# Minibinder interactions with a MoaD/ThiS family protein

The target is a MoaD/ThiS family protein from Euzebya.

Target sequence: MASTTVRLPGVLRPAIGGVREVSVNGTTVREAVEDLCRQHPTLTVRLFDEDGHLRRHVLCVHNGATTRLDDELALADGDELAILPAVSGG

Starting minibinder: SSSSSSSDTAERWAIVVQLMDAYDNEDADALRKILEKIKKSKNISEDLERIAQRYLNWVEDSS

Predicted starting complex, target first:
């Protein structure tokens, strides 16, 4: 299991007390984002739809590459994760 | 003599962080500088370039 931080966009920070980064643990990138939501349950509905898929207007970036979390991307200590808003109409 | 970057992952991450901060601040000038960095760098994915361009367009239209 690896430890890293997830950097959050400004639109999500009010839901988690204004922090910019949250420390998370996981063996895959998806597990790390799920750990984020476990720590901050208010993020679940903002990041994931009812089927457990990342919402269309949400992007996750792992080490500079976007992912939709539908692959089992391995997470290593010191990896970089960010949640980015997809800027598109609806 | 080769001048390959010693840490391409760190460069990509720095760009991601700068992009997020510039968008959060609605800072079009910063977004333009970041987009130029992405275009100069052969190590940055097309996805990040596309995101940076969309952020710049959004900020310019929203200001």
């Amino acid at each position: 299991m690896a430890s890293t931080t997830v950097r959050l966009p400004g639109v999500l920070r009010p839901a988690i007390g204004g922090v910019r980064e949250v420390s998370v643990n996981g063996t895959t990138v998806r597990e790390a984002v799920e750990d984020l939501c476990r720590q901050h349950p208010t993020l679940t509905v903002r990041l994931f739809d009812e089927d457990g898929h990342l919402r269309r207007h949400v992007l996750c970036v792992h080490n500079g590459a976007t992912t939709r979390l539908d692959d089992e991307l391995a997470l290593a200590d010191g990896d970089e994760l960010a949640i980015l808003p997809a800027v598109s109409g609806g | 003599s080769s001048s390959s970057s010693s840490s391409d992952t760190a460069e990509r991450w720095a760009i991601v962080v700068q992009l997020m901060d510039a968008y959060d601040n609605e800072d079009a000038d910063a977004l333009r500088k970041i987009l130029e960095k992405i275009k100069k760098s052969k190590n940055i994915s097309e996805d990040l370039e596309r995101i940076a361009q969309r952020y710049l367009n959004w900020v310019e239209d929203s200001s």

All structures and effects described here are model predictions, with no experimental testing behind them.

## Contacts along the first and third helices

Variant 1 introduces R12P/Y23E/D24Y/L48N into the starting design, which is the initial template (the best design so far). Binder R12 and L48 contact target G64, Y23 lies against target P85 and V87, and D24 bonds to the target's G10 backbone and R13. Predicted binding is much weaker, and no reliable complex emerges. A helix-disrupting proline and the loss of polar anchoring could both contribute.

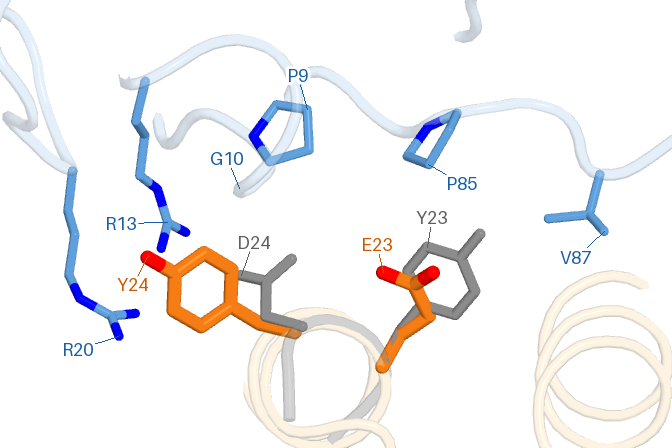
D24Y and Y23E overlaid on the template's pose near target G10, R13, P85 and V87, with old side chains gray, new ones orange and target residues blue. Each close-up shows one of several predicted models, with close polar atoms joined by dashes; a bond that most other predictions lack is treated as absent in the text.

Variant 2, Y55T, replaces a tyrosine that covers target L84, P85 and V87 and hydrogen-bonds to the P85 backbone. Predicted binding weakens. Threonine only grazes target V87 and is probably too short to do either job.

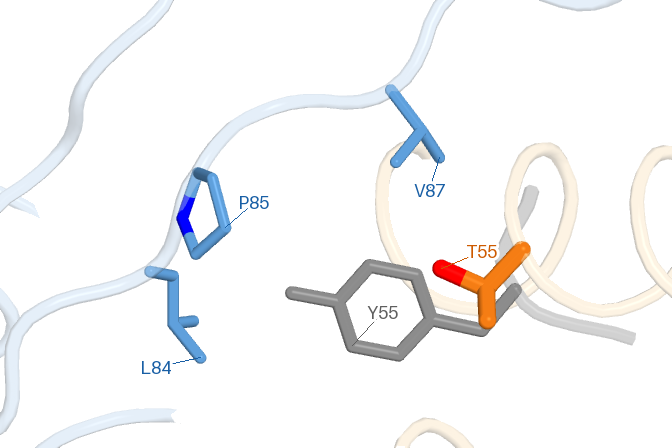
Y55T with target L84, P85 and V87.

Variant 3 combines V16F/D21N/Y23D/R54K. Binder D21 forms a salt bridge with target R20 and Y23 contacts target P85 and V87, while V16 and R54 touch the target only lightly. The result is far weaker predicted binding, with no dependable pose. Losing the salt bridge and putting a charge beside nonpolar residues are plausible causes.

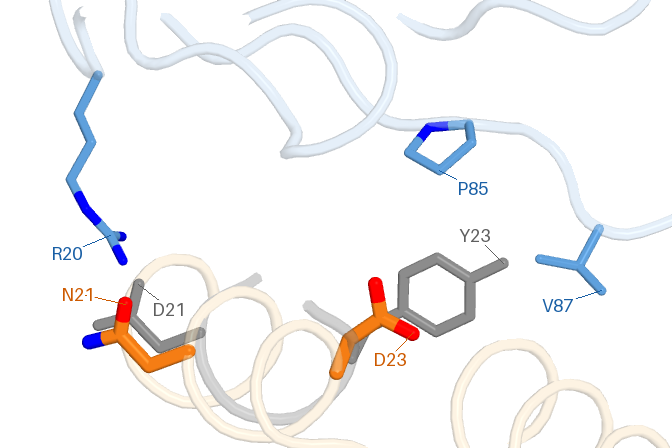
Y23D and D21N overlaid on the template's pose near target R20, P85 and V87.

Variant 4, L48F, enlarges a side chain resting on target G64. Predicted binding is essentially unchanged, and the template stays. The ring also reaches target V61 and T66, so there appears to be room here but little reward for filling it.

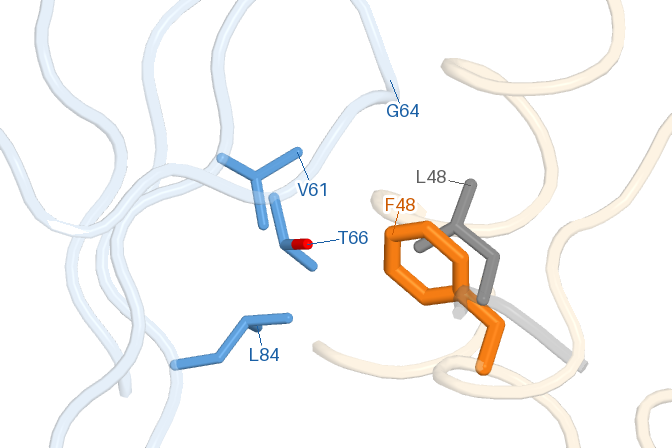
L48F with target V61, G64 and T66.

Variant 5 carries W13R/V16F/V17Q/Y23Q. Binder W13 spans target R7 and E80 to A82, V16 skims target V61, G64, A82 and L84, V17 meets target R7, and Y23 covers target P85 and V87. Predicted binding is weaker. The new arginine pairs with target E80 and F16 fits more closely, but the binder shifts and loses its hydrogen bonds to the target's G10 and P85 backbone. That displacement may outweigh the gains.

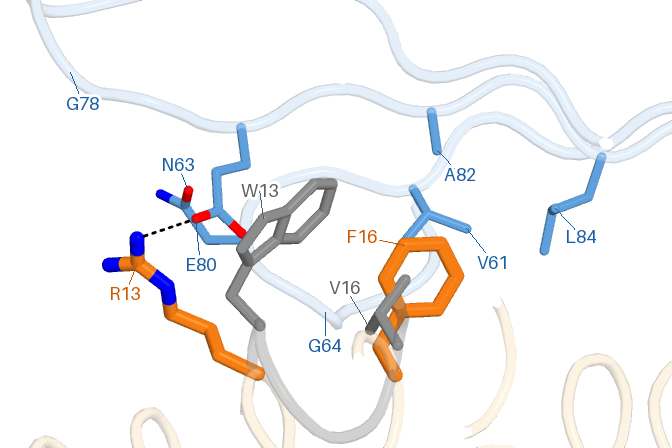
W13R and V16F with target V61, N63, G64, E80, A82 and L84.

Variant 6, Y55L, alters the tyrosine on target L84, P85 and V87. It gives weaker predicted binding. Leucine barely reaches target P85, and binder Y23 loses contact with target V87. Together with Y55T, this suggests that the site needs tyrosine's reach, its hydroxyl, or both.

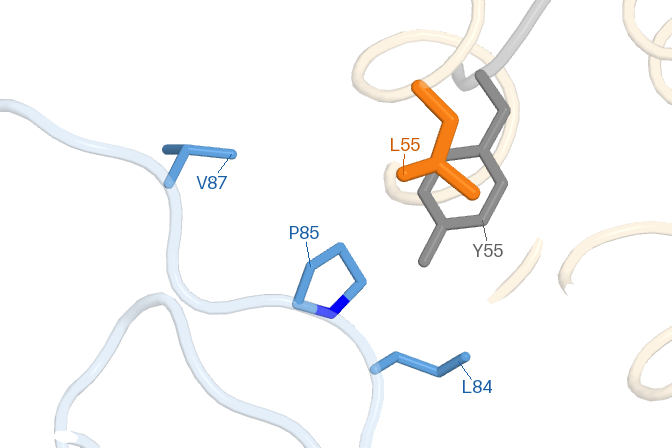
Y55L with target L84, P85 and V87.

## The middle of the first helix

Variant 7, M20F, changes the methionine nestled among target R7, L8, P9, A82 and L84. Predicted binding falls sharply, and the binder cannot be placed with confidence. A rigid ring probably fits this space less well than a flexible, unbranched chain.

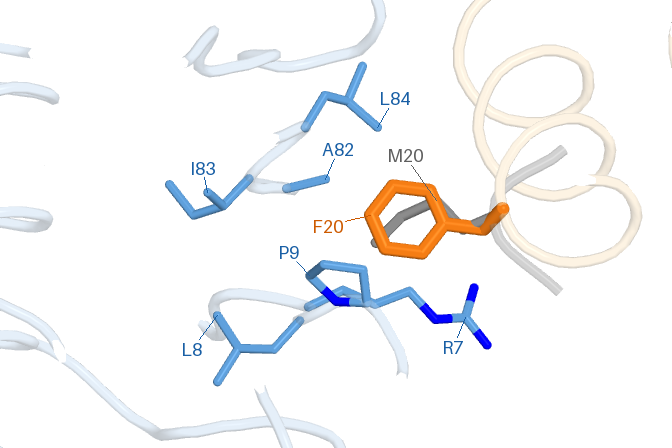
M20F with target R7, L8, P9, A82 and L84.

Variant 8 makes M20Y/D24L/S45L/D47T. Besides that methionine, it replaces D24, which binds target G10 and R13, S45, which brushes target G64, and D47, which hydrogen-bonds to target T66. Predicted binding is far weaker, without a credible pose. Either the ring at 20 or the missing carboxylate at 24 could be responsible, though neither is isolated.

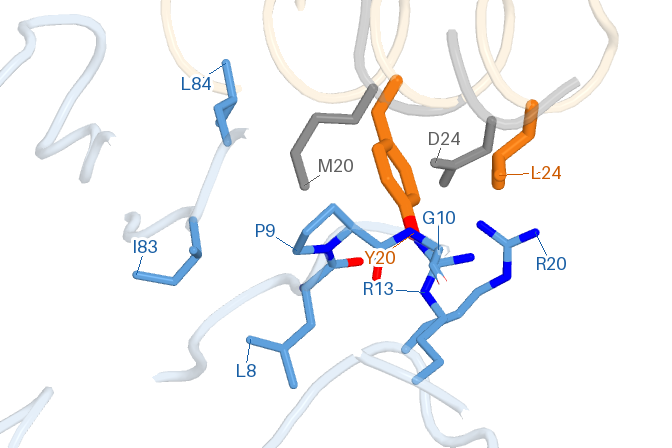
M20Y and D24L overlaid on the template's pose near target L8, P9, G10, R13 and L84.

## Around target N63 and E80

Variant 9, W13M, replaces the tryptophan lying across target R7, E80, L81 and A82. Predicted binding is stronger, and this becomes the template. Methionine contacts target N63, E80 and L81, while binder T9, V16 and R54 settle against target N63, L84 and V87, respectively. The slimmer side chain may let the whole binder seat more closely.

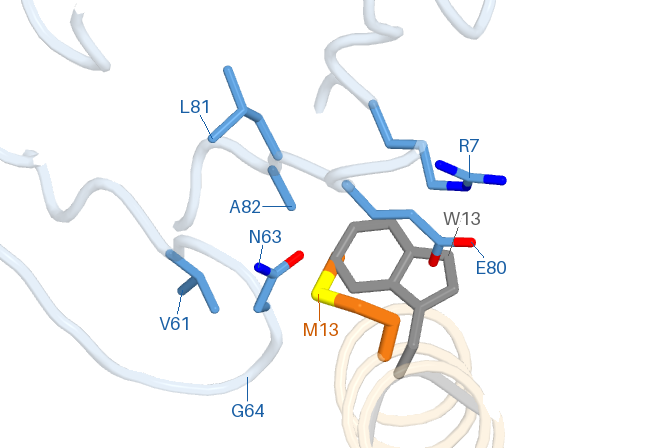
W13M with target R7, N63, E80, L81 and A82.

Variant 10 adds T9V/V17Y/D47R/R54D. Binder T9 contacts target N63, V17 now only grazes target R7, D47 hydrogen-bonds to target T66, and R54 rests on target V87. Predicted binding strengthens, and all four mutations are carried forward. Y17 lies against target R7 and hydrogen-bonds to target E80; the other three keep their partners, although R47 lacks the bond to T66. The tyrosine offers a plausible explanation, but its share of the gain is unknown.

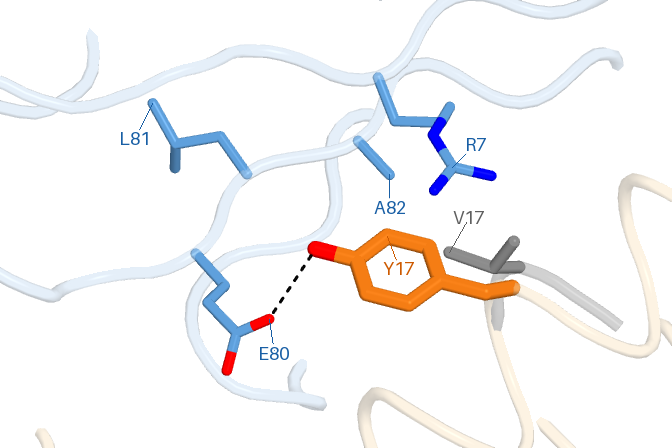
V17Y with target R7, E80, L81 and A82.

## The wider interface and its edges

Variant 11 introduces Y17L/Y23H/D54N/W58K. Binder Y17 engages target R7 and E80, while Y23, D54 and W58 all contact target V87. Predicted binding declines. L17 still meets target R7 but cannot bond to E80, and the other replacements have little or no contact with target V87, which binder Y55 also releases. Uncovering this hydrophobic residue probably adds to the cost.

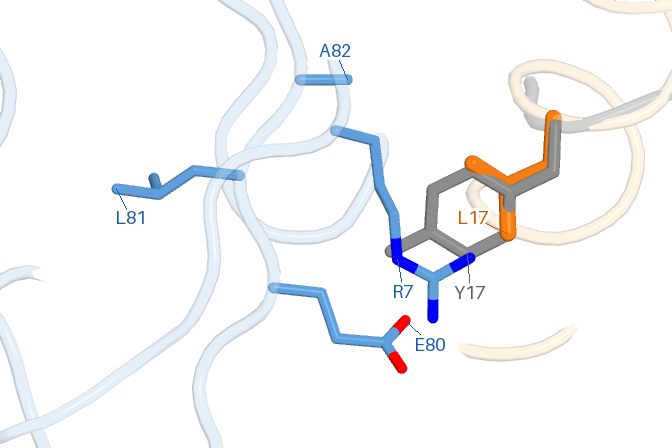
Y17L with target R7, E80, L81 and A82.

Variant 12 is Y23H/D24N/R47Y/L48A. Binder Y23 covers target P85 and V87, D24 binds target G10 and R13, R47 rests on target T66, and L48 grazes target G64. Much weaker binding is predicted. H23 moves to target V11 and Y47 to target R68. N24 retains the backbone hydrogen bond, but the salt bridges to target R13 and R20 both disappear, suggesting that charge matters here.

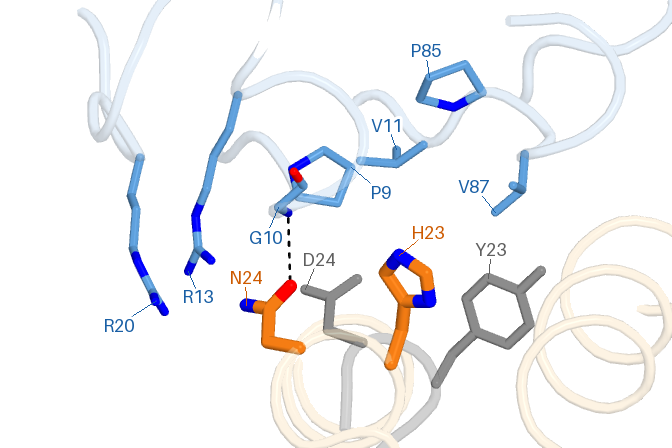
D24N and Y23H with target G10, V11, R13, R20, P85 and V87.

Variant 13 combines M13Q/Y23I/D24E/Y55V. In this template, M13 contacts target V61, N63, G64 and E80, both tyrosines cover target P85 and V87, and D24 binds target G10 and R13. Predicted binding is greatly weakened. Q13 hydrogen-bonds to the target's G64 backbone and E24 pairs with target R13 and R20, but the bonds to the G10 and P85 backbone are gone. The new polar contacts apparently cannot offset these losses and the removal of both rings.

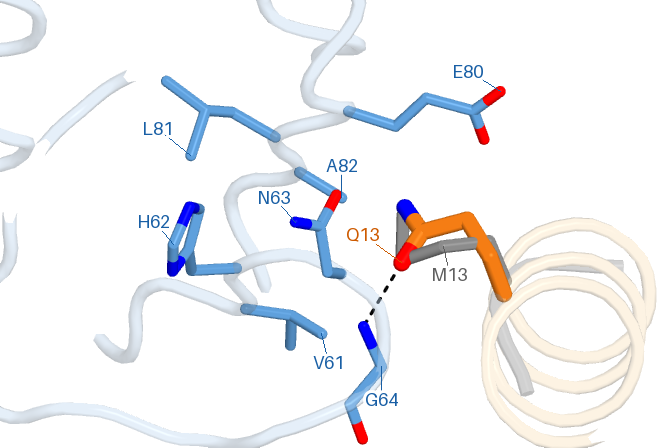
M13Q with target V61, N63, G64 and E80.

Variant 14, E49R, reverses a charge that has no stable target contact. Predicted binding holds about level, and the mutation is not kept. Arginine likewise finds no partner, which probably explains the indifference.

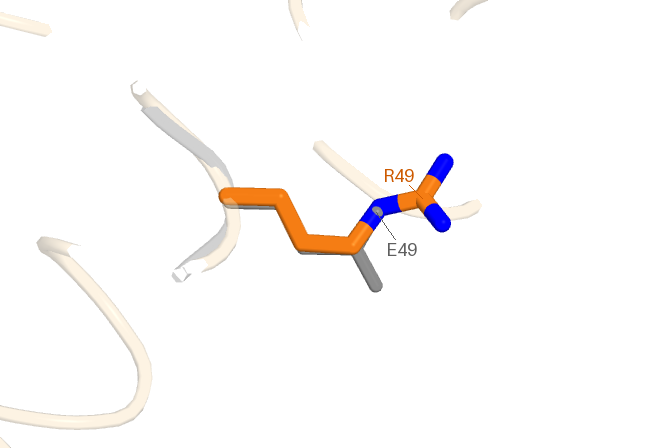
E49R, with no target residue near enough to show.

Variant 15 carries V9S/Y17R/R47Q/L48T, at binder positions touching target N63, R7 and E80, T66, and (lightly) G64, respectively. Predicted binding is weaker. R17 forms a salt bridge with target E80 and Q47 hydrogen-bonds to target T66, while S9 barely reaches target N63. Reduced nonpolar contact, or a positive charge beside target R7, may cancel the benefit.

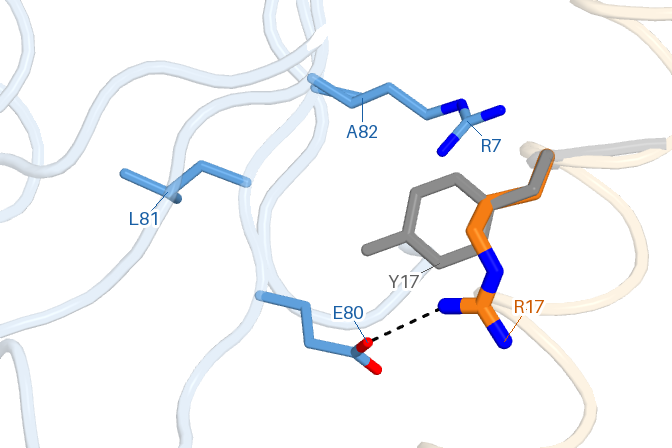
Y17R with target R7, E80, L81 and A82.

Variant 16 makes D21E/Y23W/I51W/W58M. Binder D21 pairs with target R20, I51 contacts target L59, Y23 meets target P85 and V87, and W58 also meets V87. Predicted binding drops steeply. W51 reaches target L84 to A86 and bonds to the P85 backbone, but W23 and Y55 no longer lie against P85, and E21 has no steady partner. The added bulk may displace existing contacts.

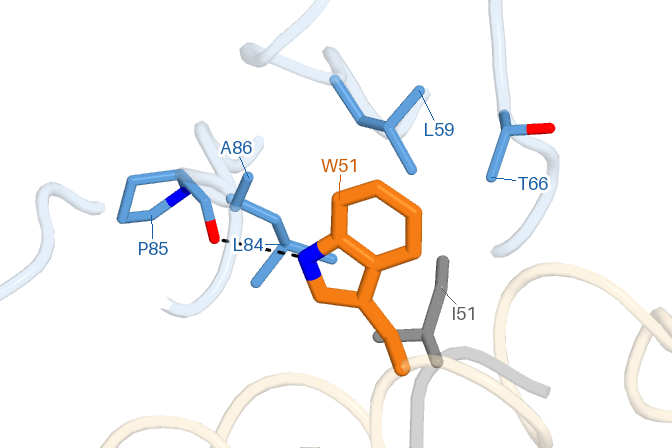
I51W with target L59, L84, P85 and A86.

Variant 17, M20Y, alone replaces the methionine among target R7, L8, P9, A82 and L84. Predicted binding is far weaker. Tyrosine hydrogen-bonds to the target's I83 backbone but loses A82, binder Y23 leaves target P85, and binder R47 approaches the like-charged target R68. As with M20F, the ring seems too bulky for the site.

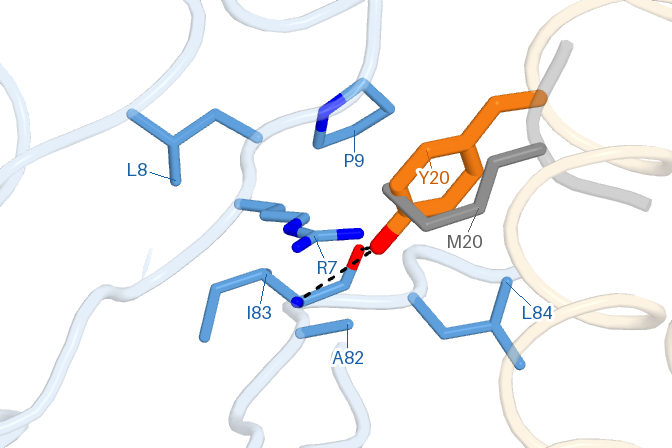
M20Y with target R7, L8, P9, A82, I83 and L84.

Variant 18, D61A, removes a binder charge that makes no lasting target contact. Predicted binding is comparable, so the template stands. Alanine is also unengaged, consistent with a position outside the interface.

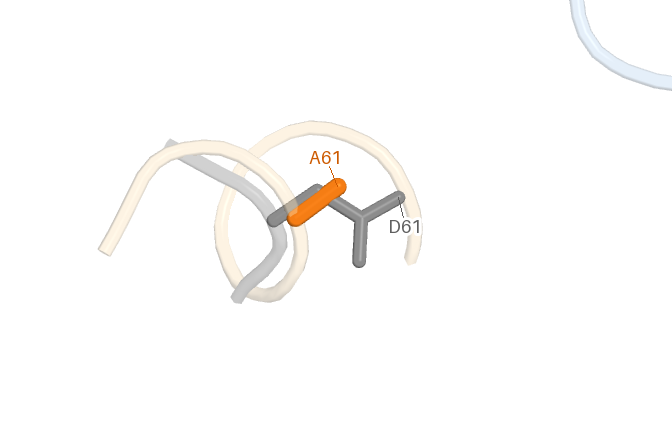
D61A, with no target residue near enough to show.

## The complete interface

The best design overall is variant 10, carrying T9V/W13M/V17Y/D47R/R54D relative to the start. Its predicted binding is much stronger than the starting design's, and its interface is modelled with confidence.

Final sequence: SSSSSSSDVAERMAIVYQLMDAYDNEDADALRKILEKIKKSKNISERLERIAQDYLNWVEDSS

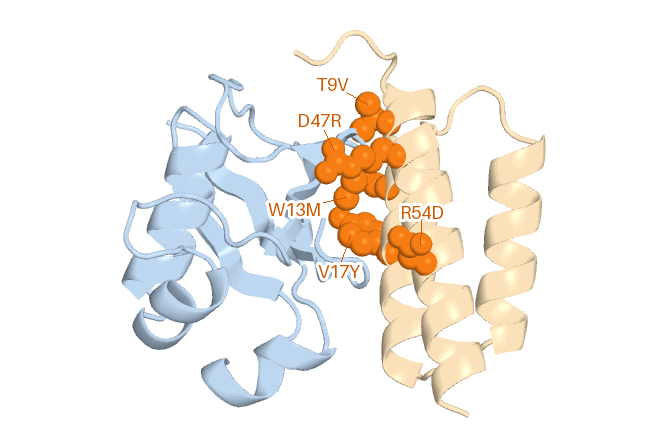
The final complex, with the target pale blue, the binder pale orange and side chains that differ from the start as orange spheres.

The predictions favor flexible, nonpolar methionine at binder position 20, among target R7 to P9, A82 and L84, and at 13, beside target N63 and E80. They also favor tyrosine at 55, covering target P85 and V87 and bonding to the backbone. Single mutations support all three choices.

On less direct evidence, from combined mutations, they favor binder Y17 across target R7 and E80, Y23 and W58 around target V87, and aspartates at 21 and 24 facing target R20 and R13, with D24 also holding the G10 backbone. Binder positions 48, 49 and 61 tolerate the single changes tried, without gain.

The predictions argue against aromatic rings at 20, shorter side chains at 55, and new contacts that come at the expense of the hydrogen bonds to the target's G10 and P85 backbone.